Nanobody substitutions against a TraR/DksA family transcriptional regulator, variant by variant

The target is a TraR/DksA family transcriptional regulator from Solimonas terrae.

Target sequence: MPQDLRRQLEAQQVQYRTRLEQLERDRRRQGVALSADFAEQAGERENDEVVDALSVGTQVALTQVDRALQRADAGLWGVCERCGRAIADARLRKMPEATRCTRCASRD
Starting nanobody, numbered sequentially from its first residue: QVQLVESGGGLVQAGGSLRLSCAASGSVFSGNDSGWYRQAPGKQRELVAAILIGGSIVYADSVKGRFTLSRDNAKNTVYLQMNSLKPEDTAVYYCNVILRRVYWGQGTQVTVSS

In silico complex, binder last:
């Protein structure tokens, strides 16, 4: 793995971890407030659903970055995890966290 | 914690064969990247063979046609069959599995005499 792409992924990893911590702090503050006000609890449940959705998306992104870095440590970065063929260089430059080639990533 | 234990190493003459085993403490190999790596003195650890999440197996060019990786999920074990061994294959062989982190075994020595 090129060192510039590794540094980019490590920076993204920190960014996603920080975001998850902030979303969790926001949930805890709202949880404390829920016991105090019934009308406020209804609005806070809707906000908790939005925070939960944002947390899931950030966790998925973090998982992909973590996996790419772990595969790099094992010498598997740039190898498609599905078919074992090389991932195109152009794809890896745009998406260094990619673990699947374009063909395998488009399959459903 | 995941524990990996390699076995089957030893001293063998060039042209000989060895079978390495990597036993895991639990069902960790199914659905995860795993494989064999080796480190010769003064060199960096290098990939030998890996089985990928999708079931495909990749080999280093230096071992293609001579080494065969296999997996027995029921026994929580991965194997490396090494045929036509060369002095250049002399190294400590490690297995791994990639879960939430990379877990490594302690290694087993393979020594190929000329």
């Amino acid at each position: 793995m090129p060192q510039d792409l590794r540094r980019q992924l490590e920076a993204q990893q920190v960014q996603y971890r920080t975001r998850l911590e902030q979303l969790e702090r926001d949930r805890r503050r709202q949880g404390v407030a829920l016991s105090a006000d019934f009308a406020e609890q209804a609005g806070e449940r809707e906000n908790d659903e939005v925070v939960d959705a944002l947390s899931v998306g950030t966790q998925v992104a973090l998982t992909q970055v973590d996996r790419a870095l772990q595969r790099a440590d094992a010498g598997l970065w740039g190898v498609c995890e599905r078919c074992g063929r090389a991932i195109a260089d152009a794809r890896l430059r745009k998406m260094p966290e990619a673990t699947r080639c374009t063909r395998c990533a488009s399959r459903d | 914690q995941v524990q990996l234990v390699e076995s089957g190493g030893g001293l063998v003459q060039a042209g000989g064969s060895l079978r390495l085993s990597c036993a895991a403490s639990g069902s960790v190999f199914s659905g995860n990247d795993s494989g064999w790596y080796r480190q010769a003195p003064g060199k960096q650890r290098e990939l030998v063979a890996a089985i990928l999440i999708g079931g495909s197996i990749v080999y280093a060019d230096s071992v293609k046609g001579r080494f065969t990786l296999s997996r027995d999920n029921a026994k929580n074990t991965v194997y490396l069959q090494m045929n036509s061994l060369k002095p250049e294959d002399t190294a400590v062989y490690y297995c791994n599995v990639i879960l939430r982190r990379v877990y490594w075994g302690q290694g087993t020595q393979v020594t190929v005499s000329s």

The structures and binding outcomes below all come from a structure prediction model; none has been measured.

The first variant carries p.Arg100Gly, and it comes out far ahead of the starting design in the prediction. Position 100 is in CDR3. The starting design has no confidently placed complex, so Arg100 has no contacts to compare. In the new model, Gly100 uses its own backbone to hydrogen-bond to target Gln70. A plausible reason is that losing the long, charged side chain lets the loop come close. Gly100 is carried forward in the new parent.

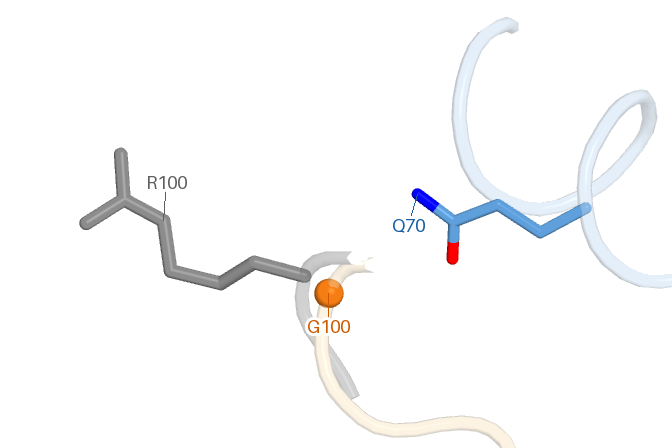
p.Arg100Gly, with the old side chain in gray, the new residue in orange and target Gln70 in blue. Dashes in these pictures mark polar contacts in a single prediction; the text goes by what most predictions agree on, which may be fewer bonds.

Next is p.Leu52Phe in CDR2, which comes out far behind the parent in the prediction. Leu52 packs against target Leu76 and Glu81, whereas Phe52 keeps only Glu81. Nearby, binder Leu47 picks up Leu76 and Ser56 bonds to the backbone of Glu81, but Asp33 loses Leu76, Ile53 loses Glu81, and Gly54 loses a backbone pairing with Glu81. The lost nonpolar contact between position 52 and Leu76 may matter most. Leu52 stays.

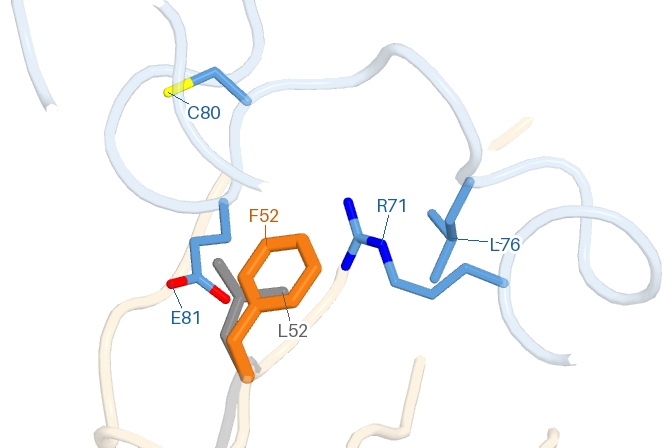
p.Leu52Phe near target Arg71, Leu76, Cys80 and Glu81, with the old binder laid onto the new pose.

p.Asp33Tyr + p.Gly100Ser pairs a CDR1 substitution with one in CDR3, and in the prediction it falls far behind. In the parent, Asp33 forms salt bridges with target Arg67 and Arg71 and packs on Leu76. The variant docks differently: Tyr33 bonds to the backbone of Ala53 and packs on Leu54, while Ser100 makes only slight contact with Val50 and no longer reaches Gln70. Losing the negative charge beside two arginines is a likely factor, though the pair can't be separated here. The parent is unchanged.

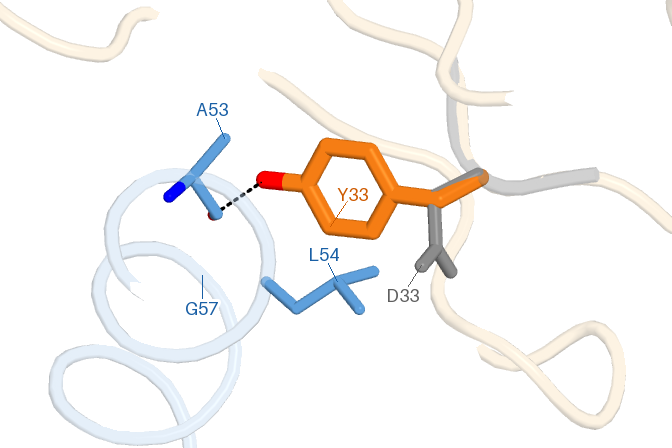
p.Asp33Tyr near target Ala53, Leu54 and Gly57, with the old binder laid onto the new pose.

With p.Ile53Ala + p.Asn96Met, the variant comes out ahead of the parent in the prediction. Ile53, in CDR2, packs on target Arg67 and Glu81; Ala53 only grazes them. In CDR3, Asn96 hardly meets Ala74, but Met96 packs on it, while neighboring Ile98 lets go of the same residue. Methionine's larger nonpolar side chain plausibly suits Ala74 better than asparagine does, but the two effects aren't isolated. Both substitutions join the parent.

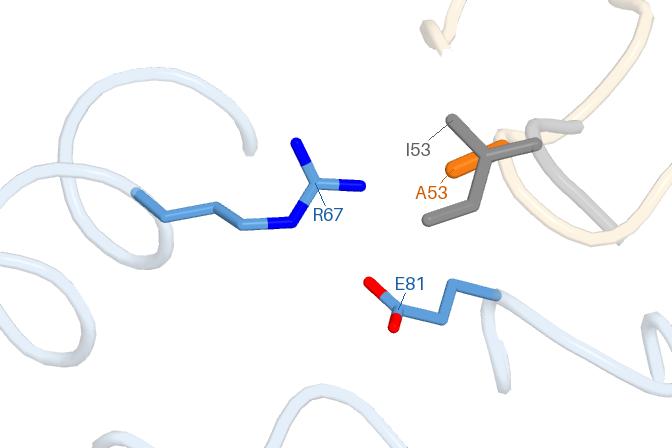
p.Ile53Ala beside target Arg67 and Glu81.

p.Ala53Ile + p.Met96Asn + p.Leu99Gly + p.Gly100Arg comes next, and it lands far behind in the prediction. It restores the earlier residues at 53, 96 and 100, and also changes Leu99, a CDR3 residue with no steady target contact. The complex is no longer placed with confidence, so there are no new contacts to read. The return of bulky, charged Arg100 is a reasonable suspect, given the first variant, but four changes at once leave the blame open. None is kept.

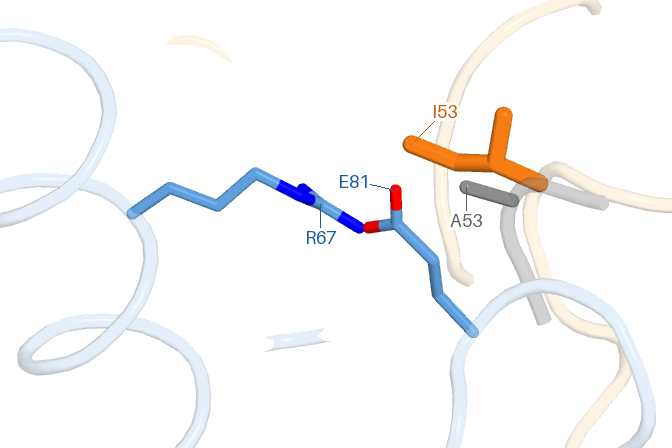
p.Ala53Ile beside target Arg67 and Glu81.

p.Leu52Tyr + p.Ser56Ala + p.Val58Ile + p.Val102Ile changes three CDR2 positions and one in CDR3, and it comes out ahead in the prediction. Tyr52 packs on target Arg71, Leu76, Val79 and Glu81, and its side chain bonds to the backbone of Leu76; Leu52 has only Leu76 and Glu81. Ser56 gives up a side-chain bond to the backbone of Arg82 and packing on Cys83, while Ala56 pairs backbone to backbone with Glu81 and packs on Glu81 and Arg82. Ile58 touches Leu76, Val79 and Gly84 lightly, where Val58 packs on Gly84. Ile102 adds Asp73 to Val102's contact with Gln70. Elsewhere, Asp33 keeps Arg71 but loses Arg67 and Leu76. Tyrosine's mix of aromatic surface and polar group probably helps, though the credit is shared. All four are carried forward.

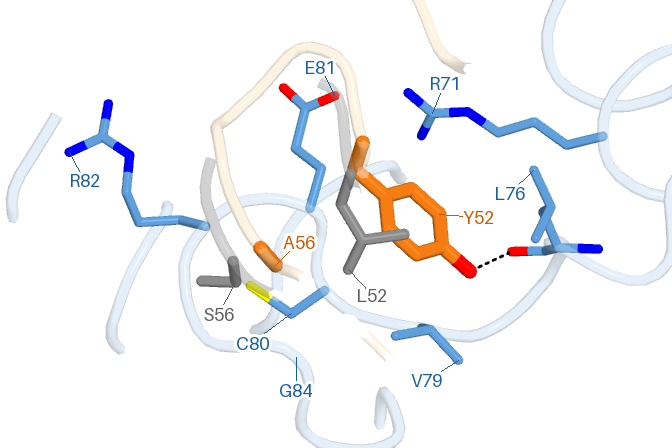
p.Leu52Tyr and p.Ser56Ala among target Arg71, Leu76, Val79, Cys80, Glu81, Arg82 and Gly84.

On its own, p.Asp33Val comes out far behind the parent in the prediction. Asp33 holds a salt bridge with target Arg71, despite sitting near the like-charged Glu81. Valine leaves no confidently placed complex. It carries no charge to pair with Arg71, which is the likeliest explanation. Asp33 remains.

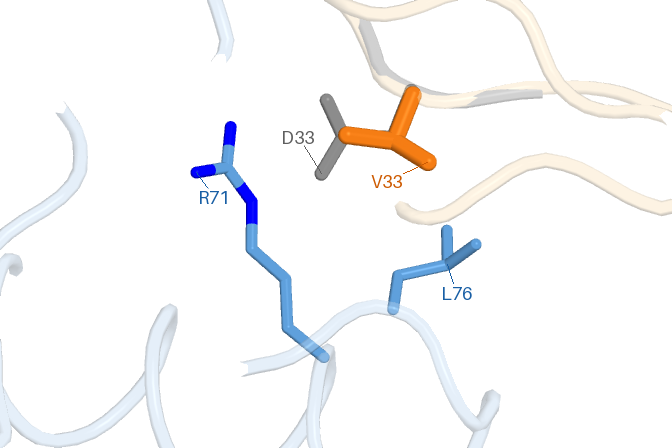
p.Asp33Val near target Arg71 and Leu76, with the variant laid onto the earlier design's pose.

The prediction puts p.Arg101Lys level with the parent. This CDR3 residue only brushes target Gln70, as arginine or as lysine. Both are long and positively charged, so little change is unsurprising. Arg101 is retained.

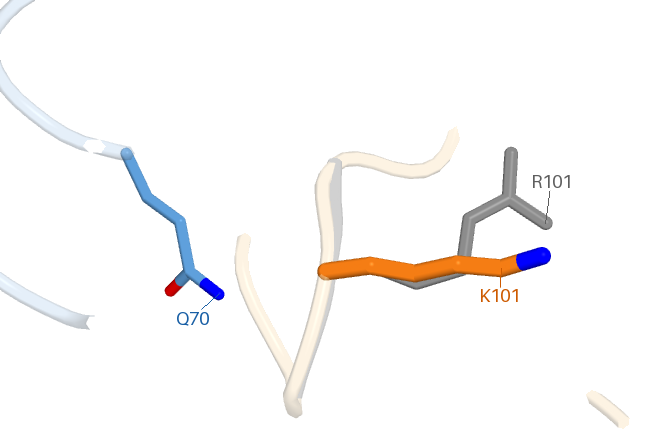
p.Arg101Lys beside target Gln70.

For p.Gly54Glu + p.Ala56Glu + p.Met96Leu + p.Arg101Gly, the prediction is far behind the parent. In the parent, Gly54 lightly touches target Glu81 and Arg82, Ala56 pairs with Glu81 through the backbone, Met96 grazes Ala74 and Leu76, and Arg101 brushes Gln70. The variant has no confident placement. Two new glutamates close to Glu81 would be expected to repel it, but the substitutions aren't tested separately. The parent stands.

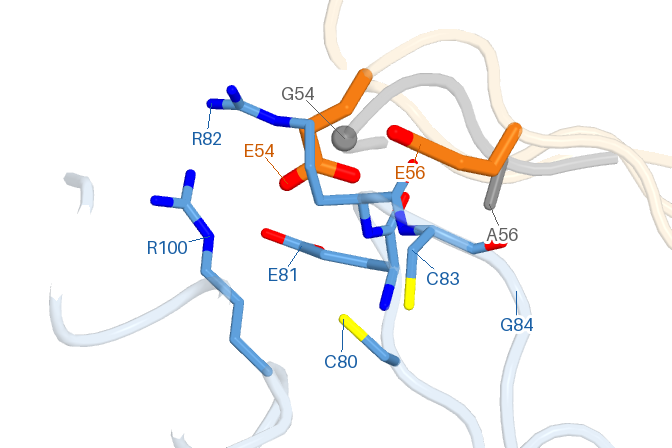
p.Gly54Glu and p.Ala56Glu near target Cys80, Glu81, Arg82, Cys83, Gly84 and Arg100, with the variant laid onto the earlier design's pose.

p.Ala53Lys also finishes level with the parent in the prediction. Ala53, in CDR2, makes slight contact with target Arg71 and Glu81. Lys53 packs on Arg67 instead, placing two positive charges near each other. The added packing may offset that repulsion. Ala53 is kept.

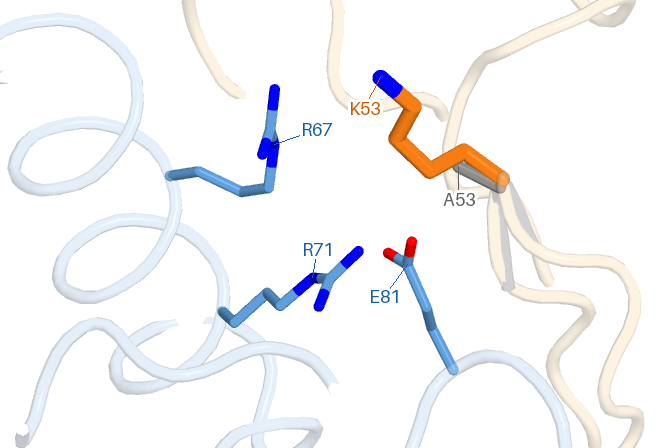
p.Ala53Lys near target Arg67, Arg71 and Glu81.

p.Asp33Glu comes out behind the parent in the prediction, though not by the widest margin. Glu33 retains the salt bridge with target Arg71 and the unfavorable closeness to Glu81, and it adds packing on Leu76. Meanwhile, Ile102 loses Asp73. The charge is preserved, so the longer side chain may simply fit less well. Asp33 stays in place.

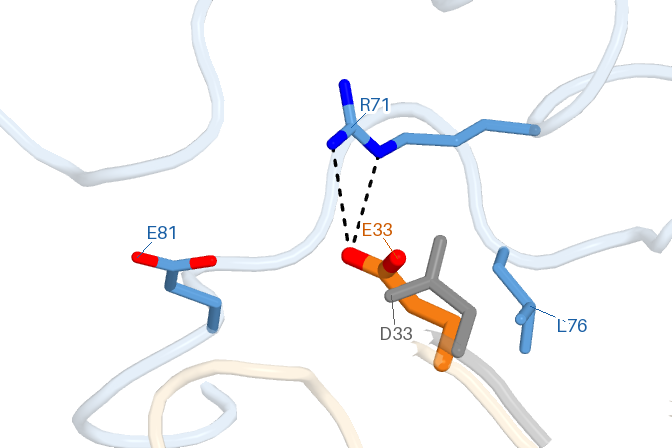
p.Asp33Glu near target Arg71, Leu76 and Glu81.

Another four-part variant, p.Tyr52Asn + p.Ala56Glu + p.Arg101Lys + p.Ile102Phe, comes out far behind in the prediction, with no confident placement. At stake are Tyr52's contacts with target Arg71, Leu76, Val79 and Glu81, Ala56's with Glu81 and Arg82, and Ile102's with Gln70 and Asp73. Arg101Lys is neutral alone, so the trouble more likely lies among the other three. Asparagine is smaller and lacks tyrosine's aromatic ring, a possible contributor. Nothing carries over.

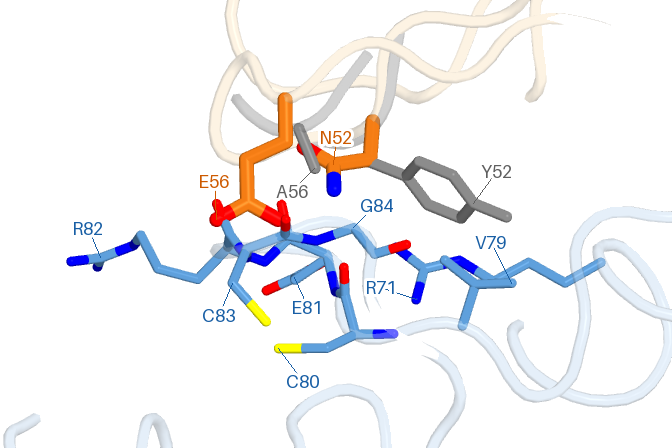
p.Tyr52Asn and p.Ala56Glu near target Arg71, Val79, Cys80, Glu81, Arg82, Cys83 and Gly84, with the variant laid onto the earlier design's pose.

Taken alone, p.Ala56Gln comes out behind the parent in the prediction. Gln56 keeps the backbone pairing with target Glu81 and the packing on Glu81 and Arg82, and even extends to Cys83 and Gly84. However, neighboring Gly55 loses its own backbone pairing with Glu81. The larger side chain may disturb the loop, at a cost its extra contacts don't repay. Ala56 holds its place.

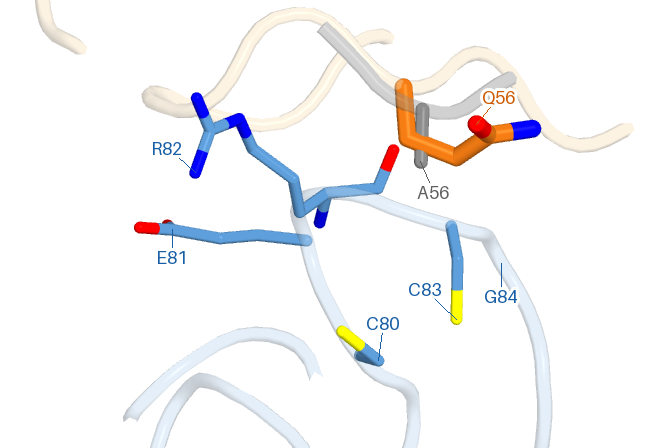
p.Ala56Gln near target Cys80, Glu81, Arg82, Cys83 and Gly84.

p.Asp33His + p.Tyr52His + p.Gly54Pro + p.Ile98Val ends up far behind the parent in the prediction. The parent has Asp33 bridging to target Arg71, Tyr52 packed around Leu76, Gly54 lightly touching Glu81 and Arg82, and Ile98 packed on Gln70 and Arg71. No confident placement survives. Removing aspartate's negative charge is a likely part of the problem, but the other changes may share it. The parent is unchanged.

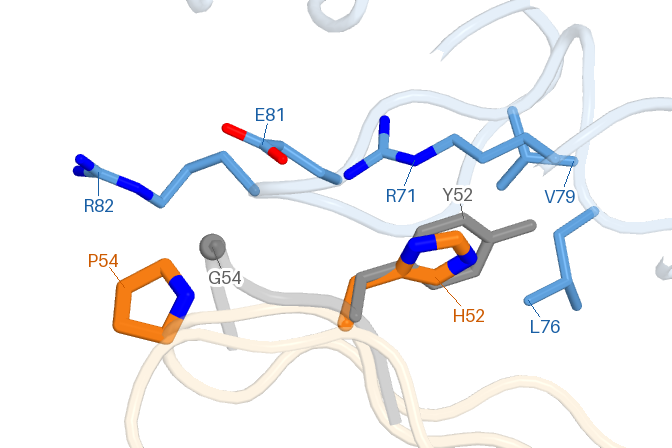
p.Tyr52His and p.Gly54Pro near target Arg71, Leu76, Val79, Glu81 and Arg82, with the variant laid onto the earlier design's pose.

p.Ala50Tyr, at the start of CDR2, comes out far behind in the prediction. Both residues pack on target Leu76. With tyrosine there, though, framework Tyr37 loses its packing on Ala74 and Ile98 loses Arg71. The much larger side chain probably crowds its neighbors. Ala50 is retained.

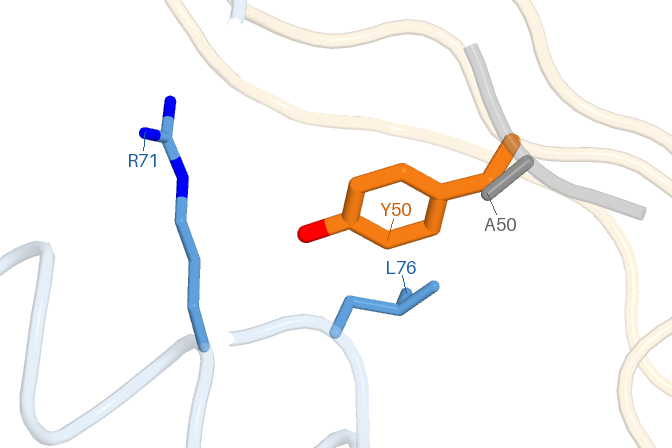
p.Ala50Tyr near target Arg71 and Leu76.

In the prediction, p.Tyr52Ser comes out behind the parent. Ser52 bonds to the backbone of target Glu81 and packs on that residue, but gives up Arg71, Leu76 and Val79. Asp33 packs on Leu76, Ile58 reaches Val79 and Gly54 pairs with Glu81, while Leu47 loses Leu76 and Gly55 its Glu81 pairing. Serine is probably too small to replace tyrosine's broad contact. Tyr52 remains.

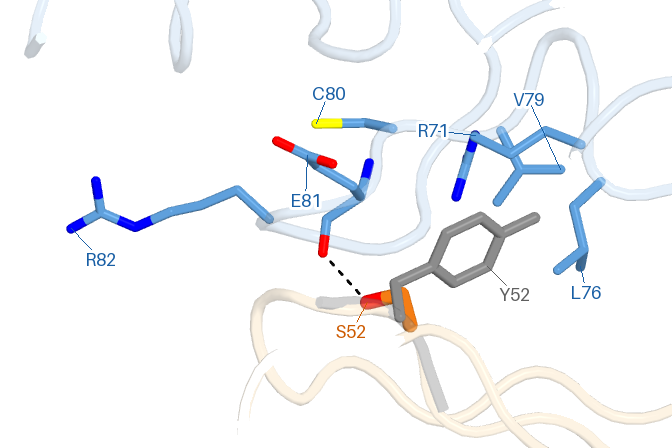
p.Tyr52Ser near target Arg71, Leu76, Val79, Cys80, Glu81 and Arg82.

p.Asp33Gln + p.Gly55Asn comes out far behind the parent in the prediction. Asp33 supplies the salt bridge to target Arg71, and Gly55 a backbone pairing with Glu81; the variant has no confident placement. Glutamine is polar but uncharged, so it can't replace the salt bridge. Asparagine's share is unknown. Neither is adopted.

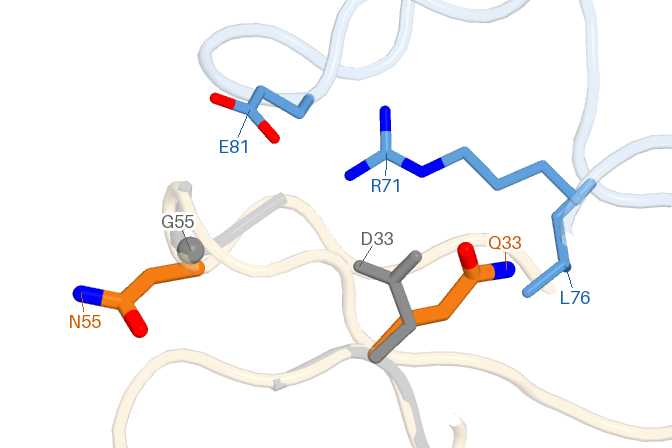
p.Asp33Gln and p.Gly55Asn near target Arg71, Leu76 and Glu81, with the variant laid onto the earlier design's pose.

The overall best is therefore the parent that has stood since the Tyr52 combination. It combines p.Leu52Tyr + p.Ile53Ala + p.Ser56Ala + p.Val58Ile + p.Asn96Met + p.Arg100Gly + p.Val102Ile, and comes out far ahead of the starting design in the prediction.

Final nanobody sequence: QVQLVESGGGLVQAGGSLRLSCAASGSVFSGNDSGWYRQAPGKQRELVAAIYAGGAIIYADSVKGRFTLSRDNAKNTVYLQMNSLKPEDTAVYYCMVILGRIYWGQGTQVTVSS

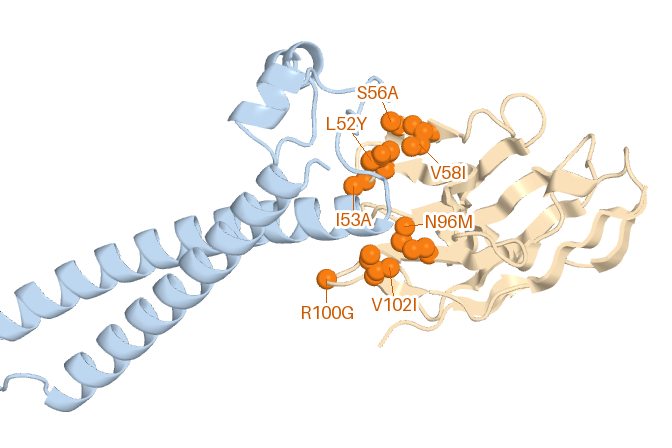
The whole final complex, with the target in pale blue, the binder in pale orange and the side chains that differ from the start as orange spheres.

What does this target want from a binder? The predictions favor a compact, mostly nonpolar surface with one well-placed negative charge, set against target residues 70 to 84. Position 33 is the clearest case: keep aspartate facing Arg71. Valine alone fails badly, glutamate does less harm, and every combination that removes the charge falls far behind.

Position 52 favors tyrosine, which covers Leu76 and its surroundings while also hydrogen-bonding. Phenylalanine, tested in an earlier parent, and serine both lose ground. Position 50 needs to stay small, and alanine is preferred to glutamine at 56. Glutamate at 56 appears only in failed combinations, so avoiding it near Glu81 is sensible but unproven. Gly55 is also worth keeping for its backbone pairing, with the same caution.

In CDR3, glycine at 100 is strongly favored over the original arginine, and its backbone meets Gln70. Ile98 and Ile102 add nonpolar packing around Gln70, Arg71 and Asp73, while framework Tyr37 and Leu47 support the contacts at Ala74 and Leu76. The benefits of Met96, Ile58 and Ile102 come only from combinations, so their separate worth is unknown. Positions 53 and 101 look forgiving: lysine is neutral at either, which makes them reasonable places to adjust other properties.